# Substitutions in a minibinder against D-glycero-alpha-D-manno-heptose-1,7-bisphosphate 7-phosphatase

The target was D-glycero-alpha-D-manno-heptose-1,7-bisphosphate 7-phosphatase from Actinomycetes.

Target sequence: MVAERAGHQWCLFLDRDGVINRQVVGDYVRNWRQFEWLPGAARALKKLRAWAPYIVVVTNQQGVGAGLMSAVDVMVIHRHLQMQLASDGVLIDGFQVCPHHRSQRCGCRKPRPGLVLDWLRRHPDSEPLLSIVVGDSLSDLELAHNVAAAAGACASVQIGGASSGGVADASFDSLWEFAVAVGHARGERG

Starting minibinder sequence: NMHIKGVSPEDVAEILKILDKKLTPKQKKGFDKLLKSLTKKQKETFFQMMNYALKKNPEDVAPVAIVMIELNEQGNPLGLELIKVFDKEQNQ

The predicted pose of the binder on its target:
């Protein structure tokens, strides 16, 4: 995973809810006040920034399609997130958002690969075969599979425990533990 | 001067007052450039987006503007896509 990517341009695609921020059970993060960083997530992004040439958030925001919030609310949440990361010198390269309700049958709602493929198409310097998808759910593992079917390959990383029903290429309890493992594989000390 | 469907002249004035206070000089230049790049209909929707923020939490007016300014400076088509998505929300 780490060695084969050294010296290449590629994309780390991250889920937001359950990876970066705590999920709101039975609801959505509708505003910045409801956004809660998972422990170590911001620190993990700082560490991963040194490794990944592109870091792209890929997220389903069904609350928009359900009429419970606006695309503007999502923009504002992501702007606040980016401002906090920027204070530590971390820039997220893109936010790929599906605003649709599941009933709208769009091509972009995960596990469909539309958000990832759209980003890759607009960034041809990125090698699609080296893409990594990181998520906390089976939907994200299926996303990686669907990207691989369309683009030739995609690695998968599961966050939130080893008890996933799907088959990920790697699993970690948190985004921080993934970042630390990457650092060790790159020969970083501490 | 600008007629914005669904946004009172008073609310347009308040939005502009907030942006004058919150945007840096560079961002103000970016705002003017963004407005010149948008069609009349796109400008309407953009002000409706900022008005949505104004009515929910005025602190979010500048963030909306800044996102749109930055996307325009990057030549990123996502800015126009967000305008289209918001316009559909308002027509539902």
């Amino acid at each position: 995973m780490v060695a084969e990517r050294a010296g290449h341009q590629w994309c780390l695609f991250l889920d937001r809810d359950g990876v970066i921020n705590r999920q709101v059970v039975g609801d959505y993060v509708r505003n910045w006040r409801q956004f809660e960083w998972l422990p170590g997530a911001a620190r993990a992004l700082k560490k991963l920034r040194a490794w990944a040439p592109y870091i792209v958030v890929v997220t389903n925001q069904q609350g928009v399609g359900a009429g419970l919030m606006s695309a503007v609310d999502v923009m504002v949440i992501h702007r606040h997130l980016q401002m906090q990361l920027a204070s530590d010198g971390v820039l997220i390269d893109g936010f790929q958002v599906c605003p649709h309700h599941r009933s709208q049958r769009c091509g972009c709602r995960k596990p469909r690969p539309g958000l990832v493929l759209d980003w890759l198409r607009r960034h041809p310097d990125s090698e699609p075969l080296l893409s990594i998808v990181v998520g906390d759910s089976l939907s994200d593992l299926e996303l990686a599979h669907n990207v691989a079917a369309a683009a030739g390959a995609c690695a998968s990383v599961q966050i939130g425990g080893a008890s996933s029903g799907g088959v990920a290429d790697a699993s970690f309890d948190s985004l921080w533990e993934f970042a630390v493992a990457v650092g060790h594989a790159r020969g970083e000390r501490g | 001067n600008m007629h914005i469907k669904g946004v009172s002249p008073e609310d347009v004035a308040e939005i502009l007052k907030i942006l004058d206070k919150k945007l840096t000089p560079k961002q103000k230049k970016g705002f003017d450039k963004l407005l010149k790049s948008l069609t009349k209909k796109q400008k309407e929707t953009f002000f409706q987006m900022m008005n949505y923020a104004l009515k929910k939490n005025p602190e979010d007016v500048a963030p909306v503007a800044i996102v749109m300014i930055e996307l325009n400076e990057q030549g990123n088509p996502l800015g126009l896509e967000l305008i289209k998505v918001f316009d559909k929300e308002q027509n539902q």

All structures and effects on binding described here were computed, not measured experimentally.

## Lys56Glu + Asp60Gln

In the starting binder, Lys56 formed a salt bridge with target Asp73, while Asp60 lay against target Val76 and hydrogen-bonded to target His80. With Lys56Glu + Asp60Gln, predicted binding fell sharply. No reliable complex was modelled. Glu56 would probably repel the target aspartate, although its effect was not separated from that of Gln60.

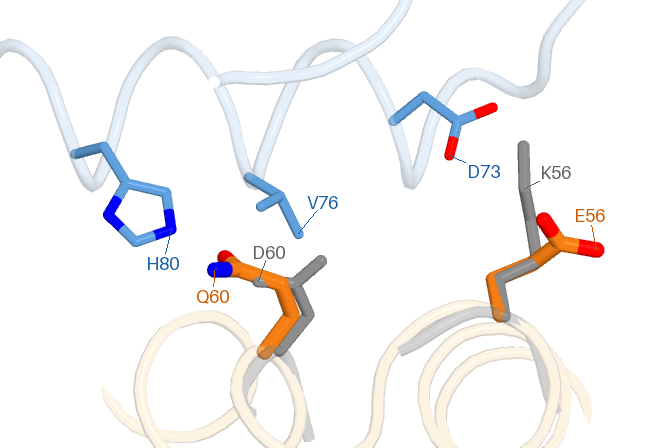
Lys56Glu + Asp60Gln overlaid on the parent pose, with old side chains gray, new ones orange, and target Asp73, Val76 and His80 blue. Each close-up shows one of several predicted models, with close polar atoms joined by dashes; the description keeps to bonds found in a majority of the models.

## Tyr52Ile + Phe86Trp

Binder Tyr52 contacted target Ser70, Val72 and Asp73, hydrogen-bonding to the last, and binder Phe86 also touched Val72. Upon substitution of both, the complex was predicted to form much less readily. Its geometry was uncertain, but isoleucine lacks the hydrogen-bonding hydroxyl, and tryptophan may have been too bulky.

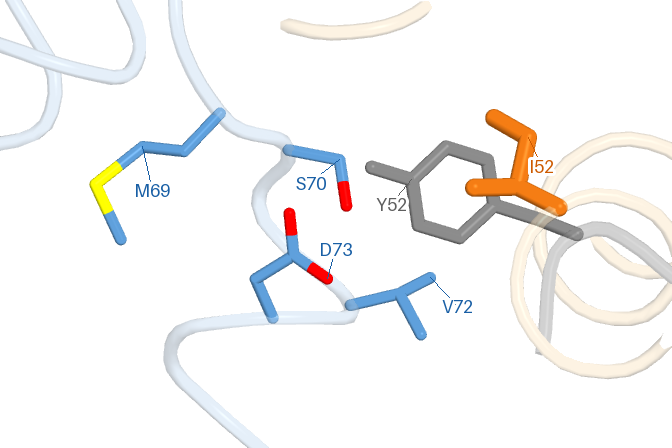
Tyr52Ile beside target Met69, Ser70, Val72 and Asp73.

## Ile66Arg + Glu89Gly

Binder Ile66 rested against target Arg79, and binder Glu89 hydrogen-bonded to target Ser70 and the Ala71 backbone. Relative to the parent sequence, Ile66Arg + Glu89Gly seemed to strongly favor modelled complex formation, and the mutant became the new parent.

Arg66 still touched target Arg79 despite their like charges, and Gly89 made no stable contact, so local chemistry did not explain the gain. It may have come from new contacts elsewhere: binder Asn76 hydrogen-bonded to target Gln96 and met target Arg122, while binder Pro77 reached target Asp118.

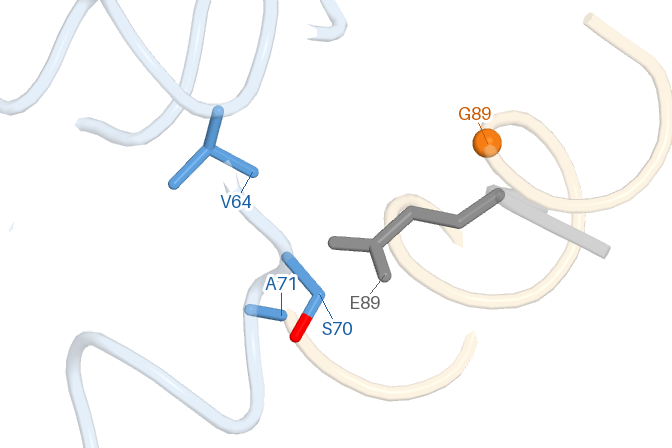
Glu89Gly beside target Val64, Ser70 and Ala71.

## His3Ser + Leu78Val

His3, in a binder loop, had no persistent target contact, whereas Leu78 in helix 5 lay against target strand residue Val97. Computed binding dropped steeply with this pair, and the binder could not be placed reliably. The shorter valine may have failed to reach the strand.

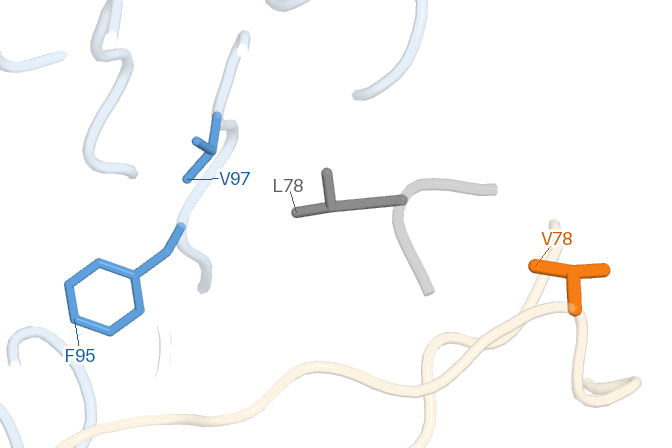
Leu78Val overlaid on the parent pose, with target Phe95 and Val97.

## Lys56Ile + Met68Gln

Binder Lys56 paired with target Asp73, and binder Met68 contacted target Met75. Upon Lys56Ile + Met68Gln, the complex was expected to form far less readily. No dependable binding mode emerged. Removing the salt bridge and making a hydrophobic contact polar could both have contributed.

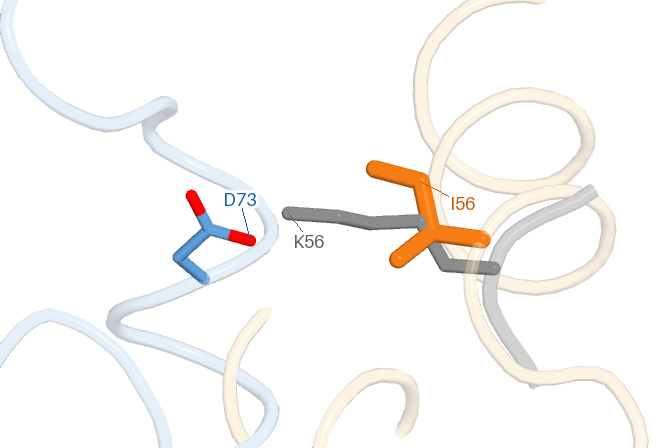
Lys56Ile overlaid on the parent pose, with target Asp73.

## His3Tyr + Arg66Ile

Binder His3 lacked a stable partner, while binder Arg66 lay against the like-charged target Arg79. Compared with the parent sequence, this mutant was predicted to favor complex formation, and it was carried forward.

The restored Ile66 touched target Arg79, and Tyr3 made no lasting contact. Binder Leu82 gained contact with target Pro99, while binder Val67 lost target Arg79. Relief of charge repulsion was a plausible cause, although an indirect effect of Tyr3 could not be excluded.

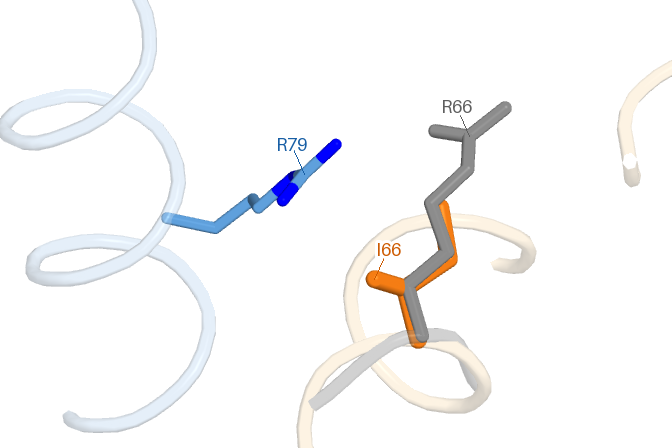
Arg66Ile beside target Arg79.

## Ile66Val + Met68Gly

In binder helix 4, Ile66 and Met68 contacted target Arg79 and Met75, respectively. Predicted binding declined greatly when both were shortened, and the complex was poorly defined. Both substitutions removed nonpolar surface, and glycine may also have destabilized the helix.

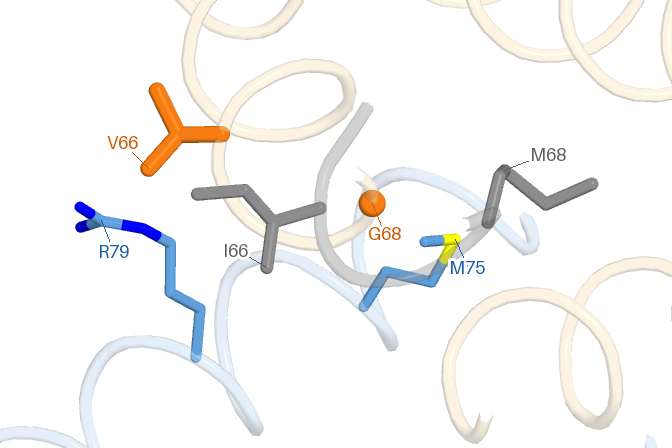
Ile66Val + Met68Gly beside target Met75 and Arg79.

## Tyr52Arg + Met68Arg

Binder Tyr52 covered target Ser70, Val72 and Asp73, and binder Met68 met target Met75. With arginine at both positions, the modelled complex formed much less readily and had no trustworthy geometry. Charged groups were probably ill suited to the target's hydrophobic Val72 and Met75.

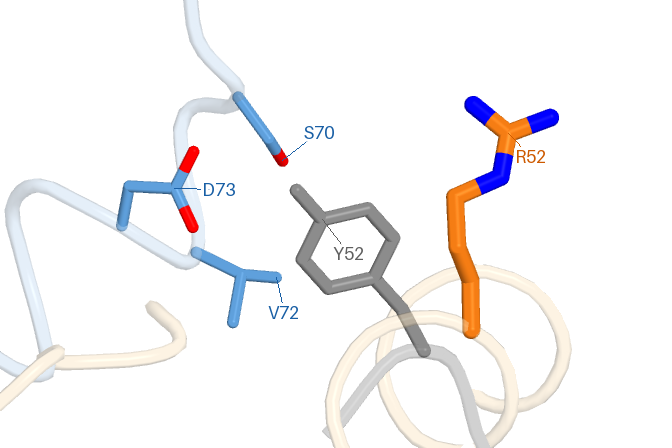
Tyr52Arg overlaid on the parent pose, with target Ser70, Val72 and Asp73.

## Leu82Tyr + Gly89Glu

In binder helix 5, Leu82 touched target Ala71, Met75 and Pro99, while Gly89 had no regular partner. Relative to the parent sequence, Leu82Tyr + Gly89Glu appeared to favor complex formation in the prediction, and both substitutions were kept.

Glu89 recovered its hydrogen bonds to target Ser70 and the Ala71 backbone. Tyr82 retained target Ala71 and Met75, but both it and binder Val85 lost their packing against target Pro99. The restored bonds may have driven the gain, although neither substitution was tested alone.

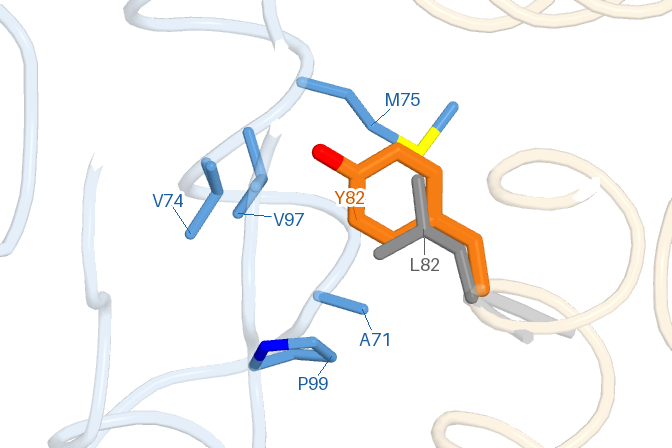
Leu82Tyr beside target Ala71, Val74, Met75, Val97 and Pro99.

## Pro77Glu + Val85Trp

Binder Pro77 contacted target Asp118, and binder Val85 only grazed target Val64, Ala71 and Pro99. Computed binding went down markedly in this mutant.

Trp85 settled against target Ala71, Val97 and Pro99, but Glu77 found no stable partner. Binder Leu78 lost target Val97, and binder Asn76 and Glu81 lost their hydrogen bonds to target Gln96 and His100. The indole may have displaced its neighbors, and Glu77 may have been repelled by target Asp118.

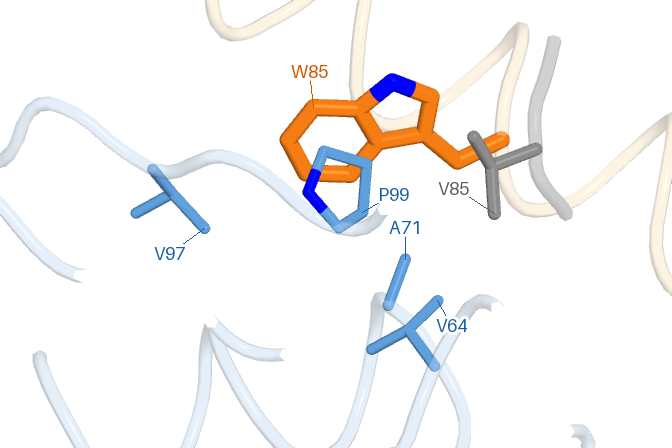
Val85Trp beside target Val64, Ala71, Val97 and Pro99.

## Asp60Glu + Glu89Lys

Binder Asp60 engaged target Val76 and His80, and binder Glu89 bonded to target Ser70 and Ala71. Upon Asp60Glu + Glu89Lys, the complex was predicted to form less readily.

Glu60 preserved both of its contacts, including the hydrogen bond, whereas Lys89 bonded instead to the backbone of target Gly67. Losing the carboxylate at the start of the target helix, where negative charge is generally favorable, was the likelier cause.

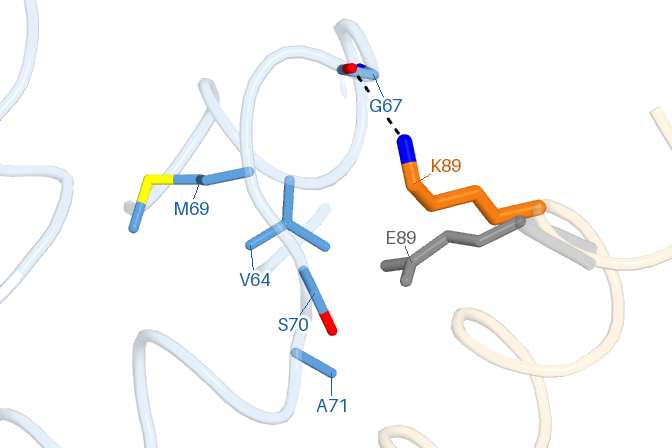
Glu89Lys beside target Gly67, Ser70 and Ala71.

## Asp60Ile + Leu78Met

Binder Asp60 touched target Val76 and hydrogen-bonded to target His80, while binder Leu78 contacted target Val97. Against the parent sequence, this pair seemed to strongly disfavor modelled complex formation.

Ile60 and Met78 kept the valine contacts, but the hydrogen bond disappeared. Binder Tyr52 and Glu81 also stopped packing against target Asp73 and His100, respectively. These losses together may have accounted for the decline.

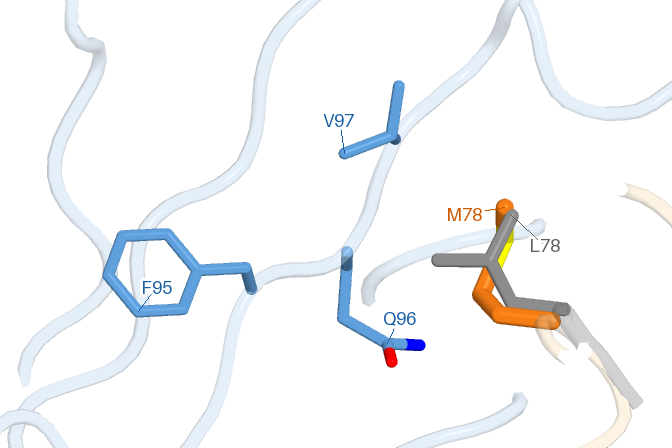
Leu78Met beside target Phe95, Gln96 and Val97.

## Leu78Met + Phe86Asp

Binder Leu78 and Phe86 lay against target Val97 and Val72, respectively. Predicted binding fell heavily with Leu78Met + Phe86Asp, leaving no credible bound arrangement. Methionine had reached target Val97 in the preceding mutant, so placing a charge against target Val72 was perhaps the more disruptive change.

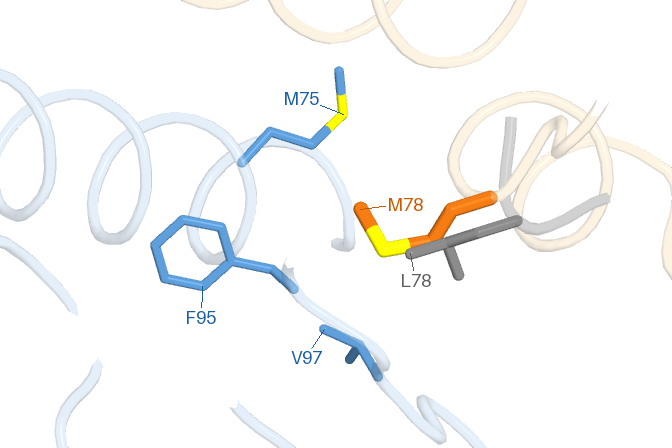
Leu78Met overlaid on the parent pose, with target Met75, Phe95 and Val97.

## Pro63Gly + Glu89His

Binder Pro63 rested on target Arg79, and binder Glu89 bonded to target Ser70 and Ala71. After both substitutions, the computed complex formed about as readily, and the parent sequence was retained.

Gly63 scarcely reached target Arg79, which also lost its salt bridge to binder Glu70. His89 hydrogen-bonded to the backbone of target Val64 and Gly65 and touched target Gly67, while binder Val85 gained packing with target Val64. These gains may have offset the losses.

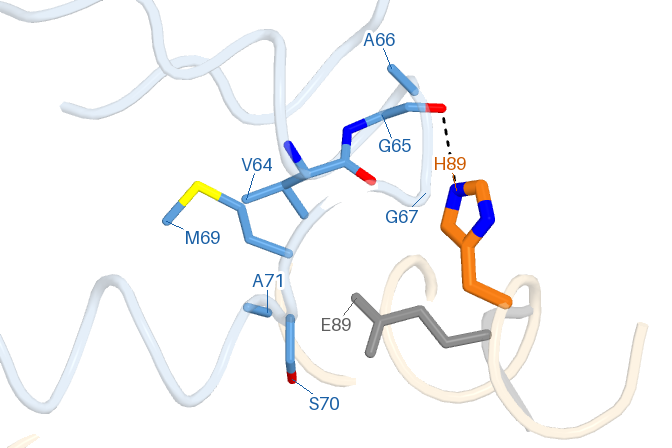
Glu89His beside target Val64, Gly65, Gly67, Ser70 and Ala71.

## Gln74Tyr + Leu78Ser

Binder Gln74 brushed target Asp93 and Arg122, and binder Leu78 contacted target Val97. Relative to the parent sequence, the mutant was predicted to disfavor complex formation considerably.

Tyr74 made no consistent contact, and Ser78 only skimmed target Phe95 and Gln96. Binder Pro77 and Glu81 lost target Asp118 and His100, suggesting that a small polar residue at position 78 could not hold helix 5 in place.

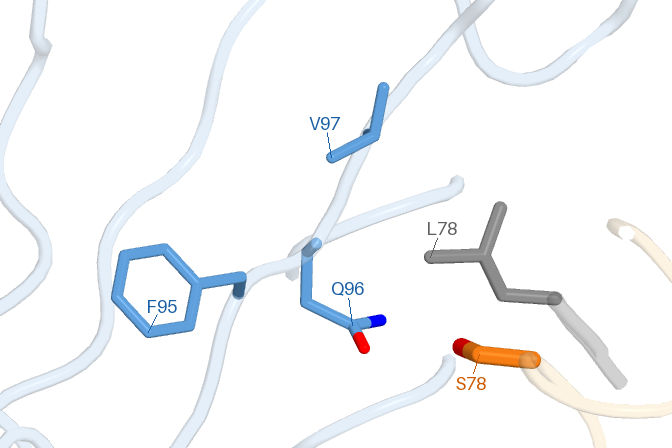
Leu78Ser beside target Phe95, Gln96 and Val97.

## Leu78Tyr + Phe86Pro

Binder Leu78 and Phe86 made hydrophobic contacts with target Val97 and Val72. With tyrosine and proline in their places, expected binding dropped sharply, and no reliable complex was obtained. Proline probably distorted helix 5, and tyrosine may have fitted poorly against the target strand.

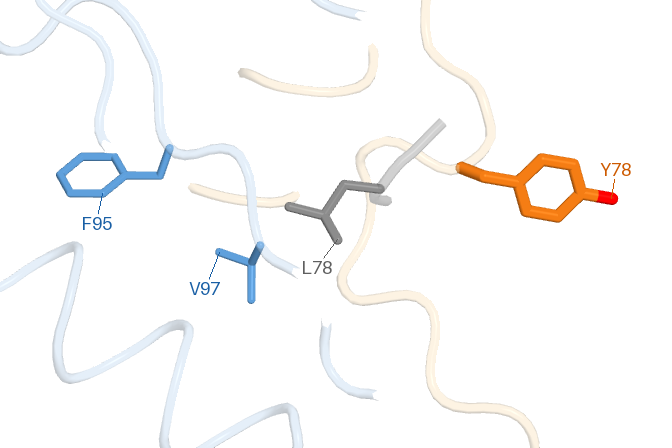
Leu78Tyr overlaid on the parent pose, with target Phe95 and Val97.

## Asp60Phe + Gly75Trp

Binder Asp60 contacted target Val76 and His80, while binder loop residue Gly75 lightly touched target Arg122. Upon Asp60Phe + Gly75Trp, the complex was predicted to form about as readily, and the parent sequence stayed unchanged.

Phe60 lay against both target residues without the hydrogen bond, and Trp75 remained peripheral. Aromatic packing against target His80 may have compensated for the lost bond.

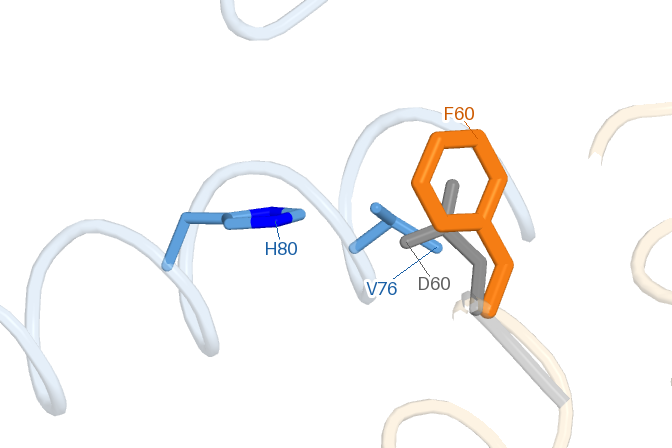
Asp60Phe beside target Val76 and His80.

## Tyr82Asn + Glu89Tyr

Binder Tyr82 covered target Ala71 and Met75, and binder Glu89 hydrogen-bonded to target Ser70 and Ala71. Compared with the parent sequence, this pair seemed to strongly disfavor computed complex formation. The binder's placement was uncertain, but losing both nonpolar bulk and the carboxylate plausibly loosened helix 5 from the target.

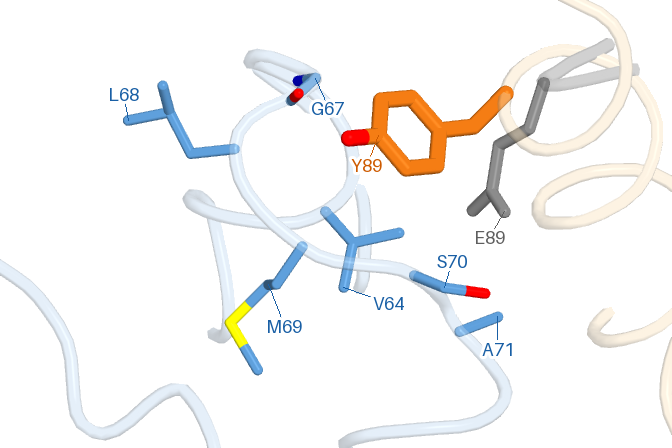
Glu89Tyr overlaid on the parent pose, with target Val64, Gly67, Ser70 and Ala71.

## His3Tyr + Leu82Tyr

The best design was the one produced by Leu82Tyr + Gly89Glu. Because positions 66 and 89 had reverted, it differed from the start only by His3Tyr + Leu82Tyr, whose separate contributions were not established. Its predicted binding was far better than that of the start, and its interface was modelled with confidence.

Final sequence: NMYIKGVSPEDVAEILKILDKKLTPKQKKGFDKLLKSLTKKQKETFFQMMNYALKKNPEDVAPVAIVMIELNEQGNPLGLEYIKVFDKEQNQ

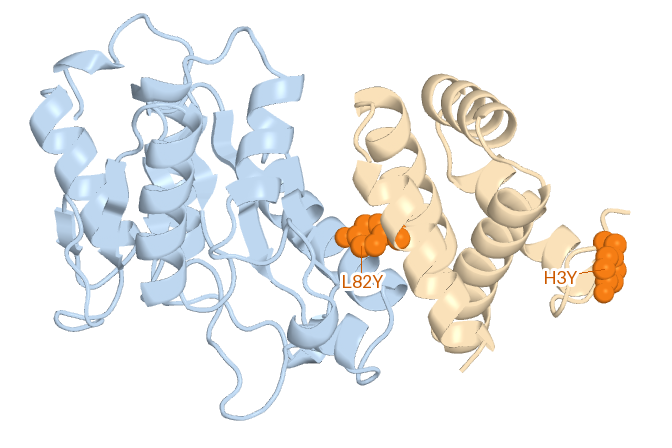
The final complex, with the target pale blue, the binder pale orange, and binder Tyr3 and Tyr82 as orange spheres.

Although paired substitutions left individual roles uncertain, the predictions favored sizeable hydrophobic or aromatic side chains around target Ala71, Val72 and Met75, supplied by binder Met49, Tyr52, Val67, Met68, Tyr82 and Phe86. They also favored binder Leu78 against target Val97, and every mutant that replaced it fared much worse.

Around this core, the preferred design paired binder Lys56 with target Asp73, binder Ile66 and Glu70 with target Arg79, and binder Glu89 with target Ser70 and Ala71, although histidine at position 89 was tolerated in one mutant. Binder Asn76 and Glu81 added hydrogen bonds to target Gln96 and His100. Binder position 60 appeared to need contact with target His80, through either a hydrogen bond or aromatic packing.

The predictions argued against charged or small residues in the hydrophobic core, acidic residues facing target Asp73 or Asp118, tryptophan at binder position 85, and proline at binder position 86.